Scientist: The binder covers a mostly helical face of a hemerythrin domain-containing protein from Treponema pectinovorum, where hydrophobic side chains lie among lysines.

The target is: MNTDLYISKHRIVQEYLQTIDKLAKQGVKENAAEIALNINKMTGIIKMHLASEDKLLYPELLASKSENVKKITKQYMDEMGDLYKAYGNFAEEFRTPSKIEENSQKFVESFKAVEAALNTRIAREERELYPLAE

The starting design, an 86-residue minibinder, is: EEEEEEEEEGGLSPEQKQEFIEEIKKGVEEEASSPDGIDPELAQEIVDFTILFFRATGDPEAARKFAAELKALAIKPYREALRELQ

The two are predicted to dock like this:
Amino acid sequence: MNTDLYISKHRIVQEYLQTIDKLAKQGVKENAAEIALNINKMTGIIKMHLASEDKLLYPELLASKSENVKKITKQYMDEMGDLYKAYGNFAEEFRTPSKIEENSQKFVESFKAVEAALNTRIAREERELYPLAE
Amino acid sequence: EEEEEEEEEGGLSPEQKQEFIEEIKKGVEEEASSPDGIDPELAQEIVDFTILFFRATGDPEAARKFAAELKALAIKPYREALRELQ
Repeated sequence: MNTDLYISKHRIVQEYLQTIDKLAKQGVKENAAEIALNINKMTGIIKMHLASEDKLLYPELLASKSENVKKITKQYMDEMGDLYKAYGNFAEEFRTPSKIEENSQKFVESFKAVEAALNTRIAREERELYPLAE
Repeated sequence: EEEEEEEEEGGLSPEQKQEFIEEIKKGVEEEASSPDGIDPELAQEIVDFTILFFRATGDPEAARKFAAELKALAIKPYREALRELQ
């Protein structure tokens, strides 16, 4: 299948990450409302992205005649479950401006961890997983 | 007694596929324009993923169902955040 749409939506997620990072550097408490709004929009996009992969990409890869492709796909699915749970915990903990303001330092540390994890996953999907769907 | 097979027999013409795509775009745009509508950026994402799903499956009814699922996934966190900003 053509994975160009998935790659384009990765760029949108990365733009949200960059925007949140910029807002936090300009002032977490001053920008808490805008940060929360961007996190919740990004969360929606991530959920839709994964729902599409679950219905289209992963079933195609799991139907491969190659046992190696199936093994890699199952690994990516398991790892995505862990990442999605960790992301969900982050998004829930910092869902509102008050939660962000109350724990500004923890927000910065947690966001950096989530940003790194999402960017690593995006790179691995584009370099290893998506090429298997041709 | 079985009547579902006709949905997938022969597939849709290119014109029918385009009409469905325009239906999805229009419906989501109308919803985004309402007072309690979805954020336009999230609306565009729903359109894009729904069209991808439709092009992969060729099934308009399944695509409408998927669009509803995408809305539920995207709107709830966004509206909860907006409510707390007010």

How do they meet?

Colleague: The binder's second helix runs across the target's Leu5, Lys9, Ile45, Met48 and Leu56, and its third stretches from the target's Lys55 to Ala33. All structures and binding effects here are computed, not measured. Each round mutates the template, meaning the best binder so far.

Scientist: Would Leu73Ile tighten or loosen the grip on the target?

Colleague: Neither, the predictions suggest. In the third helix, isoleucine still meets the target's Lys47 and adds Gly44 and Met48, while the binder's Glu45 and Ala74 lose Met48. These changes may cancel, and the template stays.

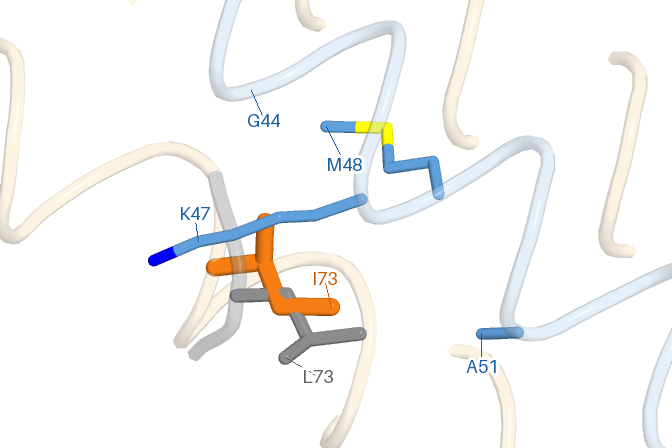
Leu73Ile near the target's Gly44, Lys47 and Met48, with the old side chain gray, the new one orange and target residues blue. Dashes in these pictures mark polar contacts in a single prediction; a bond that most other predictions lack is treated as absent in the text.

Scientist: Is Glu45Arg + Pro77Gln + Leu85Trp predicted to bind less well than the template?

Colleague: Yes, much weaker binding is predicted, with no reliable placement of the binder. Its Glu45 formed a salt bridge with the target's Lys9, which arginine might repel. But the third-helix changes, near the target's Asn40 and Ala33, could also contribute.

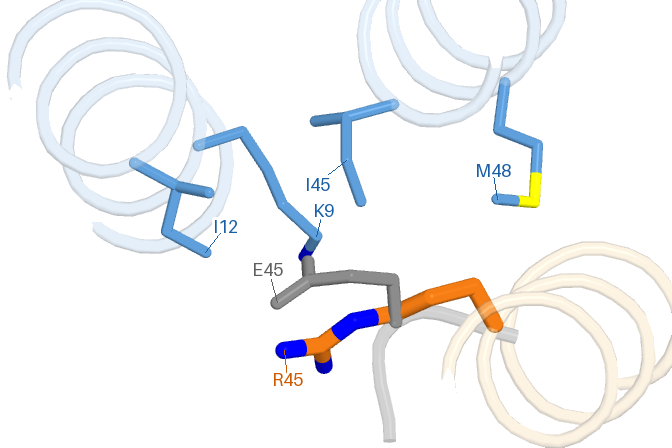
Glu45Arg beside the target's Lys9, Ile45 and Met48.

Scientist: Does Phe49Tyr + Phe66Ile + Ala81Gln favour or disfavour binding?

Colleague: It strongly disfavours predicted binding. Tyrosine keeps the old ring's contacts and adds a hydrogen bond to the target's His49. Isoleucine retains the target's Lys55 but loses Ala51 and Ser52, and glutamine trades the target's Asn40 for Arg95. The new bond evidently cannot rescue the combination.

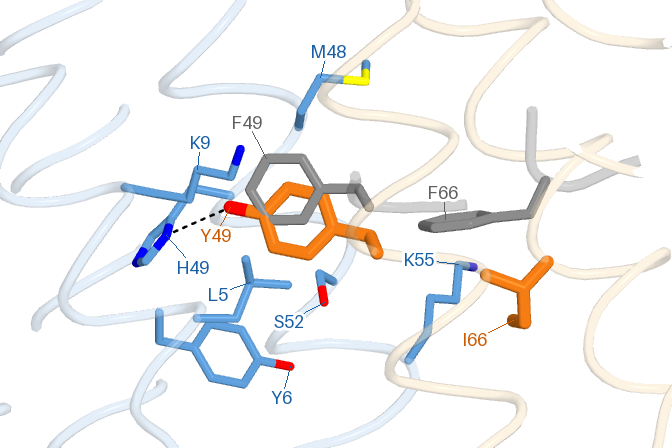
Phe49Tyr and Phe66Ile with the target's Met48, His49, Ser52 and Lys55.

Scientist: Is Phe66Leu an upgrade over the template?

Colleague: No, it's a large predicted downgrade, and the complex has no dependable structure. This third-helix phenylalanine lies against the target's Ala51, Ser52 and Lys55. Leucine is also hydrophobic, so the ring's reach and flat shape probably matter.

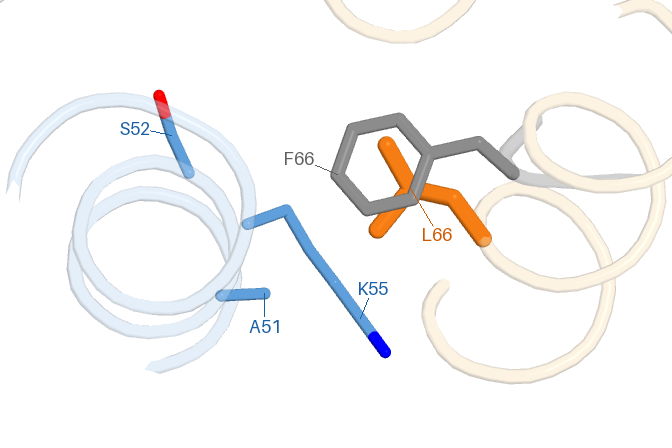
Phe66Leu beside the target's Ala51, Ser52 and Lys55.

Scientist: Which is expected to bind more tightly, the Phe53Ile variant or the template?

Colleague: The template, by prediction. In the second helix, isoleucine touches the target's Lys55 and Leu56 just as phenylalanine did, so local contacts don't explain it. Further off, the binder's Glu41 loses its salt bridge to the target's Lys41.

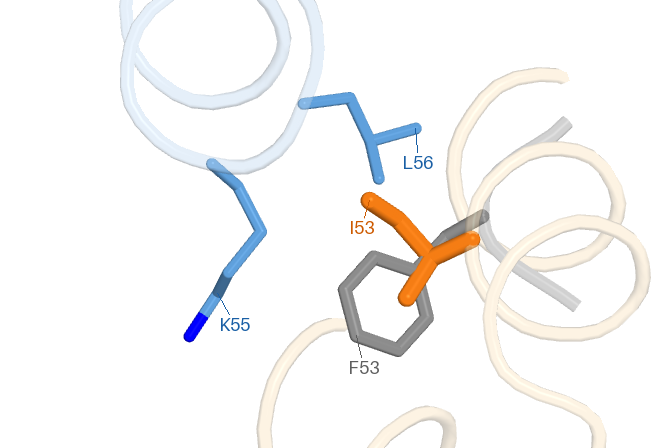
Phe53Ile next to the target's Lys55 and Leu56.

Scientist: Is Phe49Val + Phe66Ile + Leu70Lys something I'd regret ordering?

Colleague: Probably; predicted binding gets far worse, and no convincing complex emerges. Two rings that covered the target around Ser52 shrink, and a charge replaces the leucine resting on the target's Met48. Any of these could spoil the hydrophobic centre.

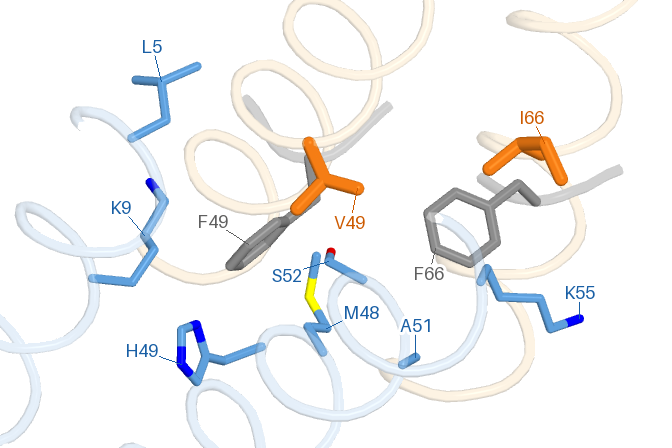
Phe49Val and Phe66Ile near the target's Met48, Ser52 and Lys55.

Scientist: Would Phe49Leu + Tyr78Asn + Leu85Gln tighten or loosen the grip?

Colleague: Loosen it greatly, as modelled. Leucine keeps the target's Met48 and Ser52 but no longer reaches Leu5, Tyr6, Lys9 or His49. Asparagine gives up the target's Leu37 and Lys41, and glutamine only grazes Ala33 and Leu37. Packing thins on both binder helices, so blame may be shared.

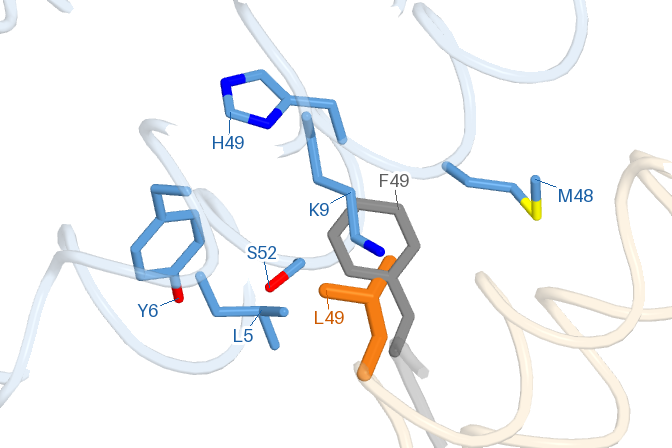
Phe49Leu among the target's Leu5, Tyr6, Met48 and Ser52.

Scientist: Would the Leu52Met variant be expected to bind less well than the template?

Colleague: No, comparable binding is expected. This second-helix residue still meets the target's Leu5 and Tyr6, though it loses Leu56. Another flexible hydrophobic side chain seems acceptable, but the template keeps leucine.

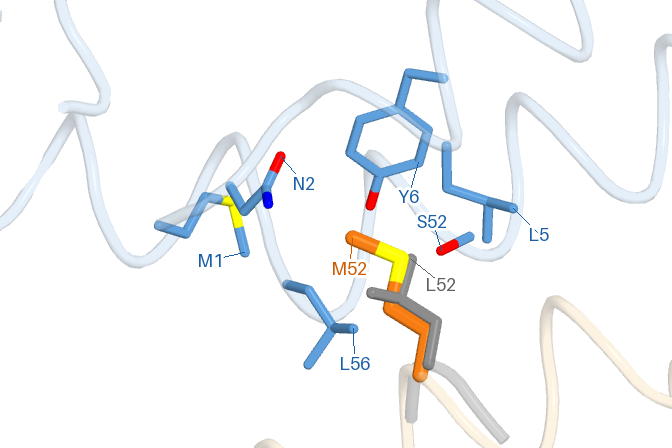
Leu52Met beside the target's Leu5, Tyr6 and Leu56.

Scientist: Does Glu41Lys + Phe66Val + Leu73Asn favour or disfavour binding?

Colleague: It heavily disfavours predicted binding, leaving the binder's position uncertain. The glutamate bonded to the target's Tyr16 and Lys41, so lysine could bring like charges together. The binder also loses its ring at 66, already costly alone, and the leucine against the target's Lys47.

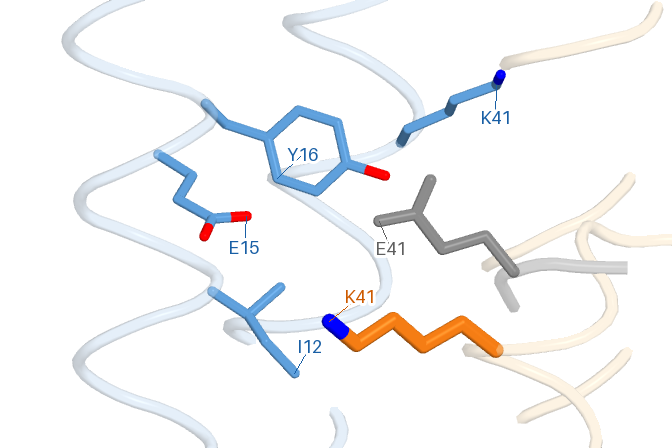
Glu41Lys near the target's Tyr16 and Lys41.

Scientist: Is Glu45Thr + Phe53Ile + Ala81Ile an upgrade?

Colleague: Yes, it's a predicted upgrade, and all three enter the template. Threonine replaces the salt bridge to the target's Lys9 with a hydrogen bond and still nestles against Ile45 and Met48. The isoleucines keep their predecessors' partners, the target's Lys55 and Leu56 for position 53 and Asn40 for 81. Since Phe53Ile alone was unfavourable, the gain probably comes from the others or from the combination.

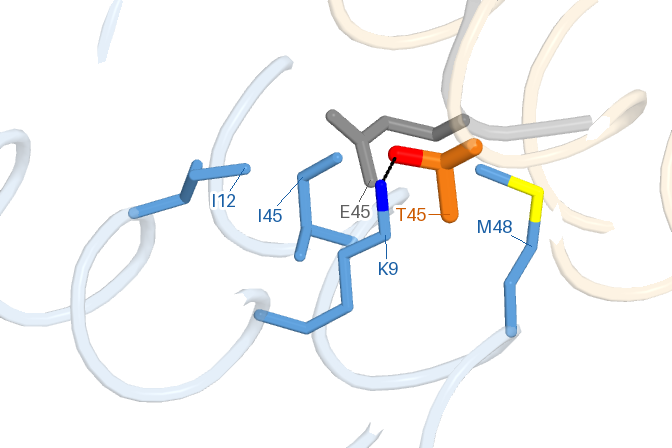
Glu45Thr among the target's Lys9, Ile12, Ile45 and Met48.

Scientist: Which is predicted to bind more tightly, the Thr45Glu variant or the new template?

Colleague: The template, by a wide computed margin. Glutamate restores the salt bridge to the target's Lys9, but the binder's Glu41 loses the target's Ile12, and its Ala74 loses Met48. This reversal isolates threonine's value. A compact side chain may suit this partly hydrophobic spot better than a long charged one.

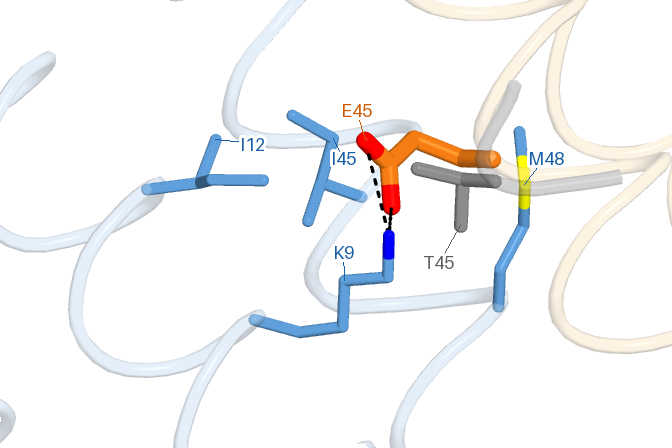
Thr45Glu among the target's Lys9, Ile12, Ile45 and Met48.

Scientist: Would I regret ordering Ala56Met + Leu70Trp + Leu85Asp?

Colleague: Probably; binding is expected to be much worse. Methionine adds the target's Met1, tryptophan adds Lys47 and Ala51, and aspartate trades Ala33 and Leu37 for hydrogen bonds to Thr96 and Ser98. Yet the binder's Phe66 loses its whole patch on the target. Perhaps the bulky tryptophan displaces it, though nothing isolates that.

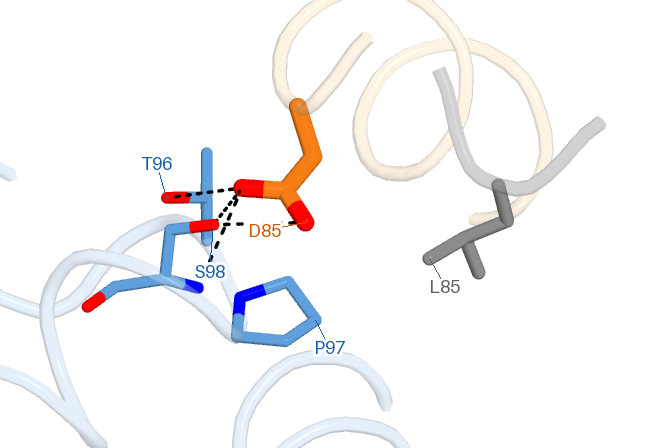
Leu85Asp near the target's Thr96, Pro97 and Ser98, with the old binder laid onto the new pose.

Scientist: Would Ala56Glu tighten or loosen the grip?

Colleague: Neither, going by the prediction. This second-helix residue keeps the target's Leu56 and gains Met1, but brings its negative charge near the target's Glu60. Packing and repulsion may balance, and alanine stays.

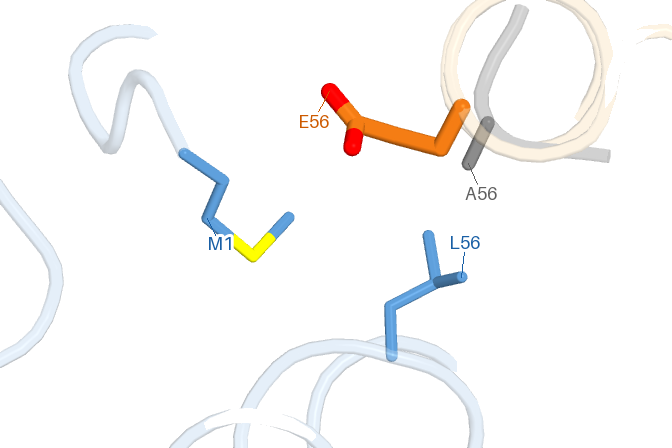
Ala56Glu beside the target's Met1 and Leu56.

Scientist: Is the Leu42His variant predicted to bind less well than the template?

Colleague: No, better binding is predicted, and the mutation joins the template. Early in the second helix, histidine keeps leucine's contacts with the target's Lys41, Gly44, Ile45 and Met48, and adds a hydrogen bond to the Lys41 backbone. A ring that both packs and bonds plausibly explains the gain, although the binder's Tyr78 loses the target's Leu37.

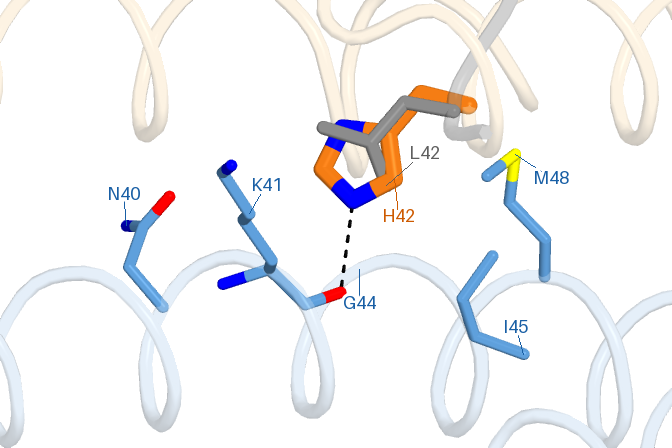
Leu42His against the target's Lys41, Gly44, Ile45 and Met48.

Scientist: Does Tyr78Val favour or disfavour binding?

Colleague: It disfavours computed binding. Valine still touches the target's Lys41, but the binder's Leu85 loses the target's Leu37. The larger tyrosine may help seat this end of the third helix.

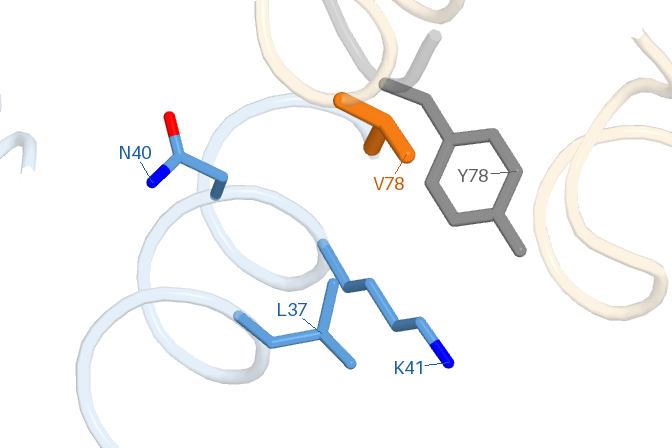
Tyr78Val near the target's Leu37, Asn40 and Lys41.

Scientist: Is Asp39Asn + Ile46Met + Leu82Gln an upgrade?

Colleague: No, it's a predicted downgrade. Neutralising the binder's loop aspartate removes its salt bridge to the target's Lys41. Methionine only brushes the target's Met48, where isoleucine sat firmly, and glutamine loses a faint contact with Leu37. Their separate costs are unknown.

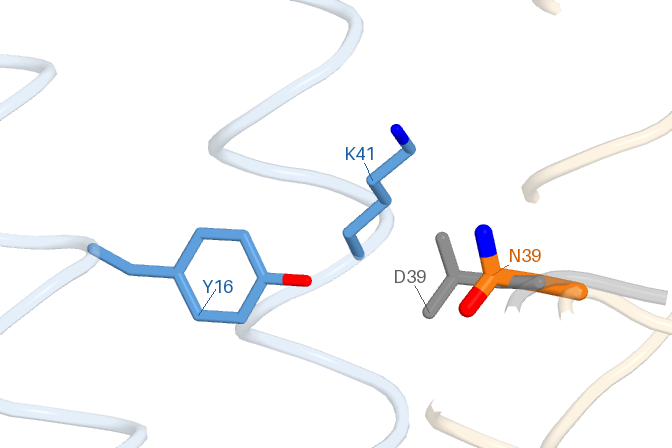
Asp39Asn near the target's Tyr16 and Lys41.

Scientist: Which is expected to bind more tightly, Thr45Ser + Phe49Tyr + Ala72Lys or the template?

Colleague: The template, as modelled. Serine keeps the hydrogen bond to the target's Lys9 but loses the packing there and on Ile45 and Met48, suggesting a role for threonine's methyl group. Tyrosine again bonds to the target's His49, and position 72 has no lasting contact before or after. None of the three is isolated.

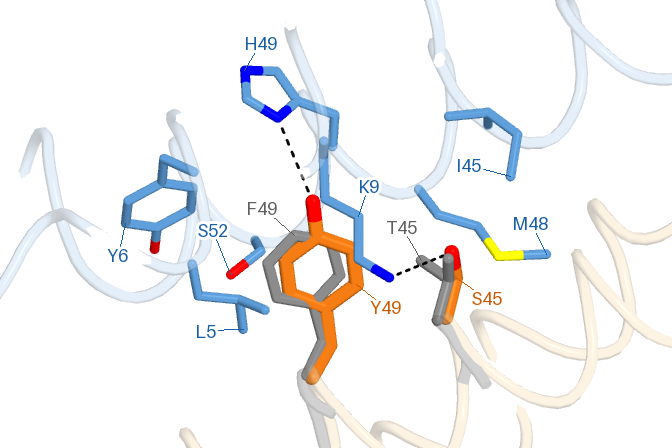
Thr45Ser and Phe49Tyr with the target's Lys9, Ile45, Met48 and His49.

Scientist: Would I regret ordering Asp48Leu + Tyr78Lys + Leu85Phe?

Colleague: Probably; modelled binding falls sharply, and the binder shifts on the target. Leucine keeps the target's Leu5 but forfeits the salt bridge to Lys9. Lysine loses the target's Lys41, possibly through repulsion, and phenylalanine holds Leu37 but loses Ala33 and Pro97.

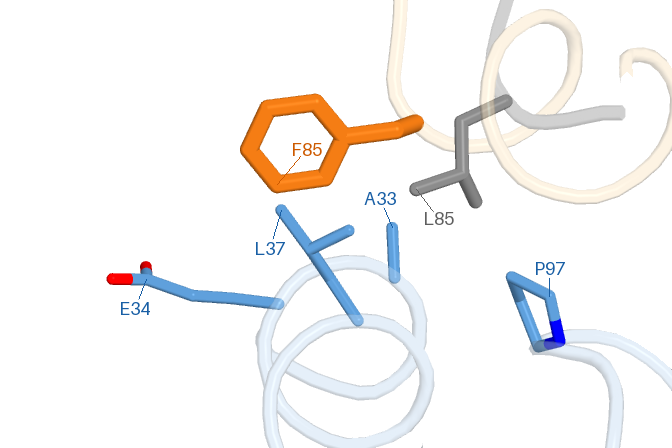
Leu85Phe near the target's Ala33, Leu37 and Pro97.

Scientist: Which design is best overall?

Colleague: The one carrying Leu42His + Glu45Thr + Phe53Ile + Ala81Ile. It is predicted to bind far better than the start, with a confidently modelled interface.

Its sequence is: EEEEEEEEEGGLSPEQKQEFIEEIKKGVEEEASSPDGIDPEHAQTIVDFTILIFRATGDPEAARKFAAELKALAIKPYREILRELQ

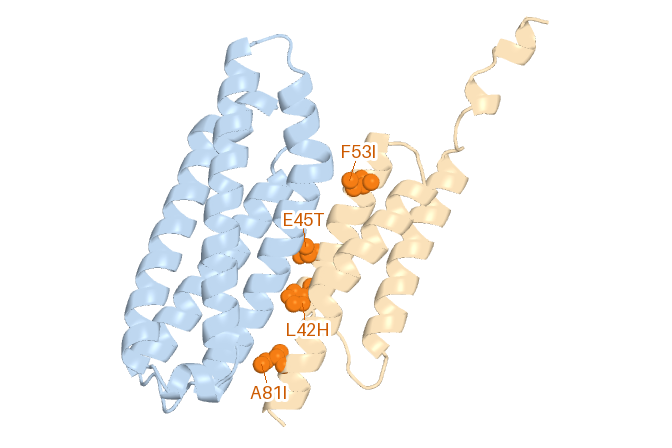
The whole final complex, with the target pale blue, the binder pale orange and side chains that differ from the start as orange spheres.

Scientist: So what does this target want from a binder?

Colleague: The predictions favour a hydrophobic centre around the target's Met48 and Ser52, covered by the binder's Phe49 and Phe66, with Ile46 and Leu70 alongside. The case for Phe66 is direct, while Phe49 was only changed in combinations. They also favour side chains that pack and hydrogen-bond together: the binder's Thr45 against the target's Lys9, and its His42 against the Lys41 backbone.

The binder's acidic Asp39 and Asp48, facing the target's Lys41 and Lys9, look worth keeping, as do aromatic Tyr78 and, less certainly, Leu85. Binder positions 52, 56 and 73 allow some variation.

The predictions discourage shrinking the rings at binder positions 49, 66 and 78, putting glutamate at 45 for its salt bridge, or adding contacts at the expense of Phe66. Judging from combined mutations, positive charges facing the target's lysines are also best avoided.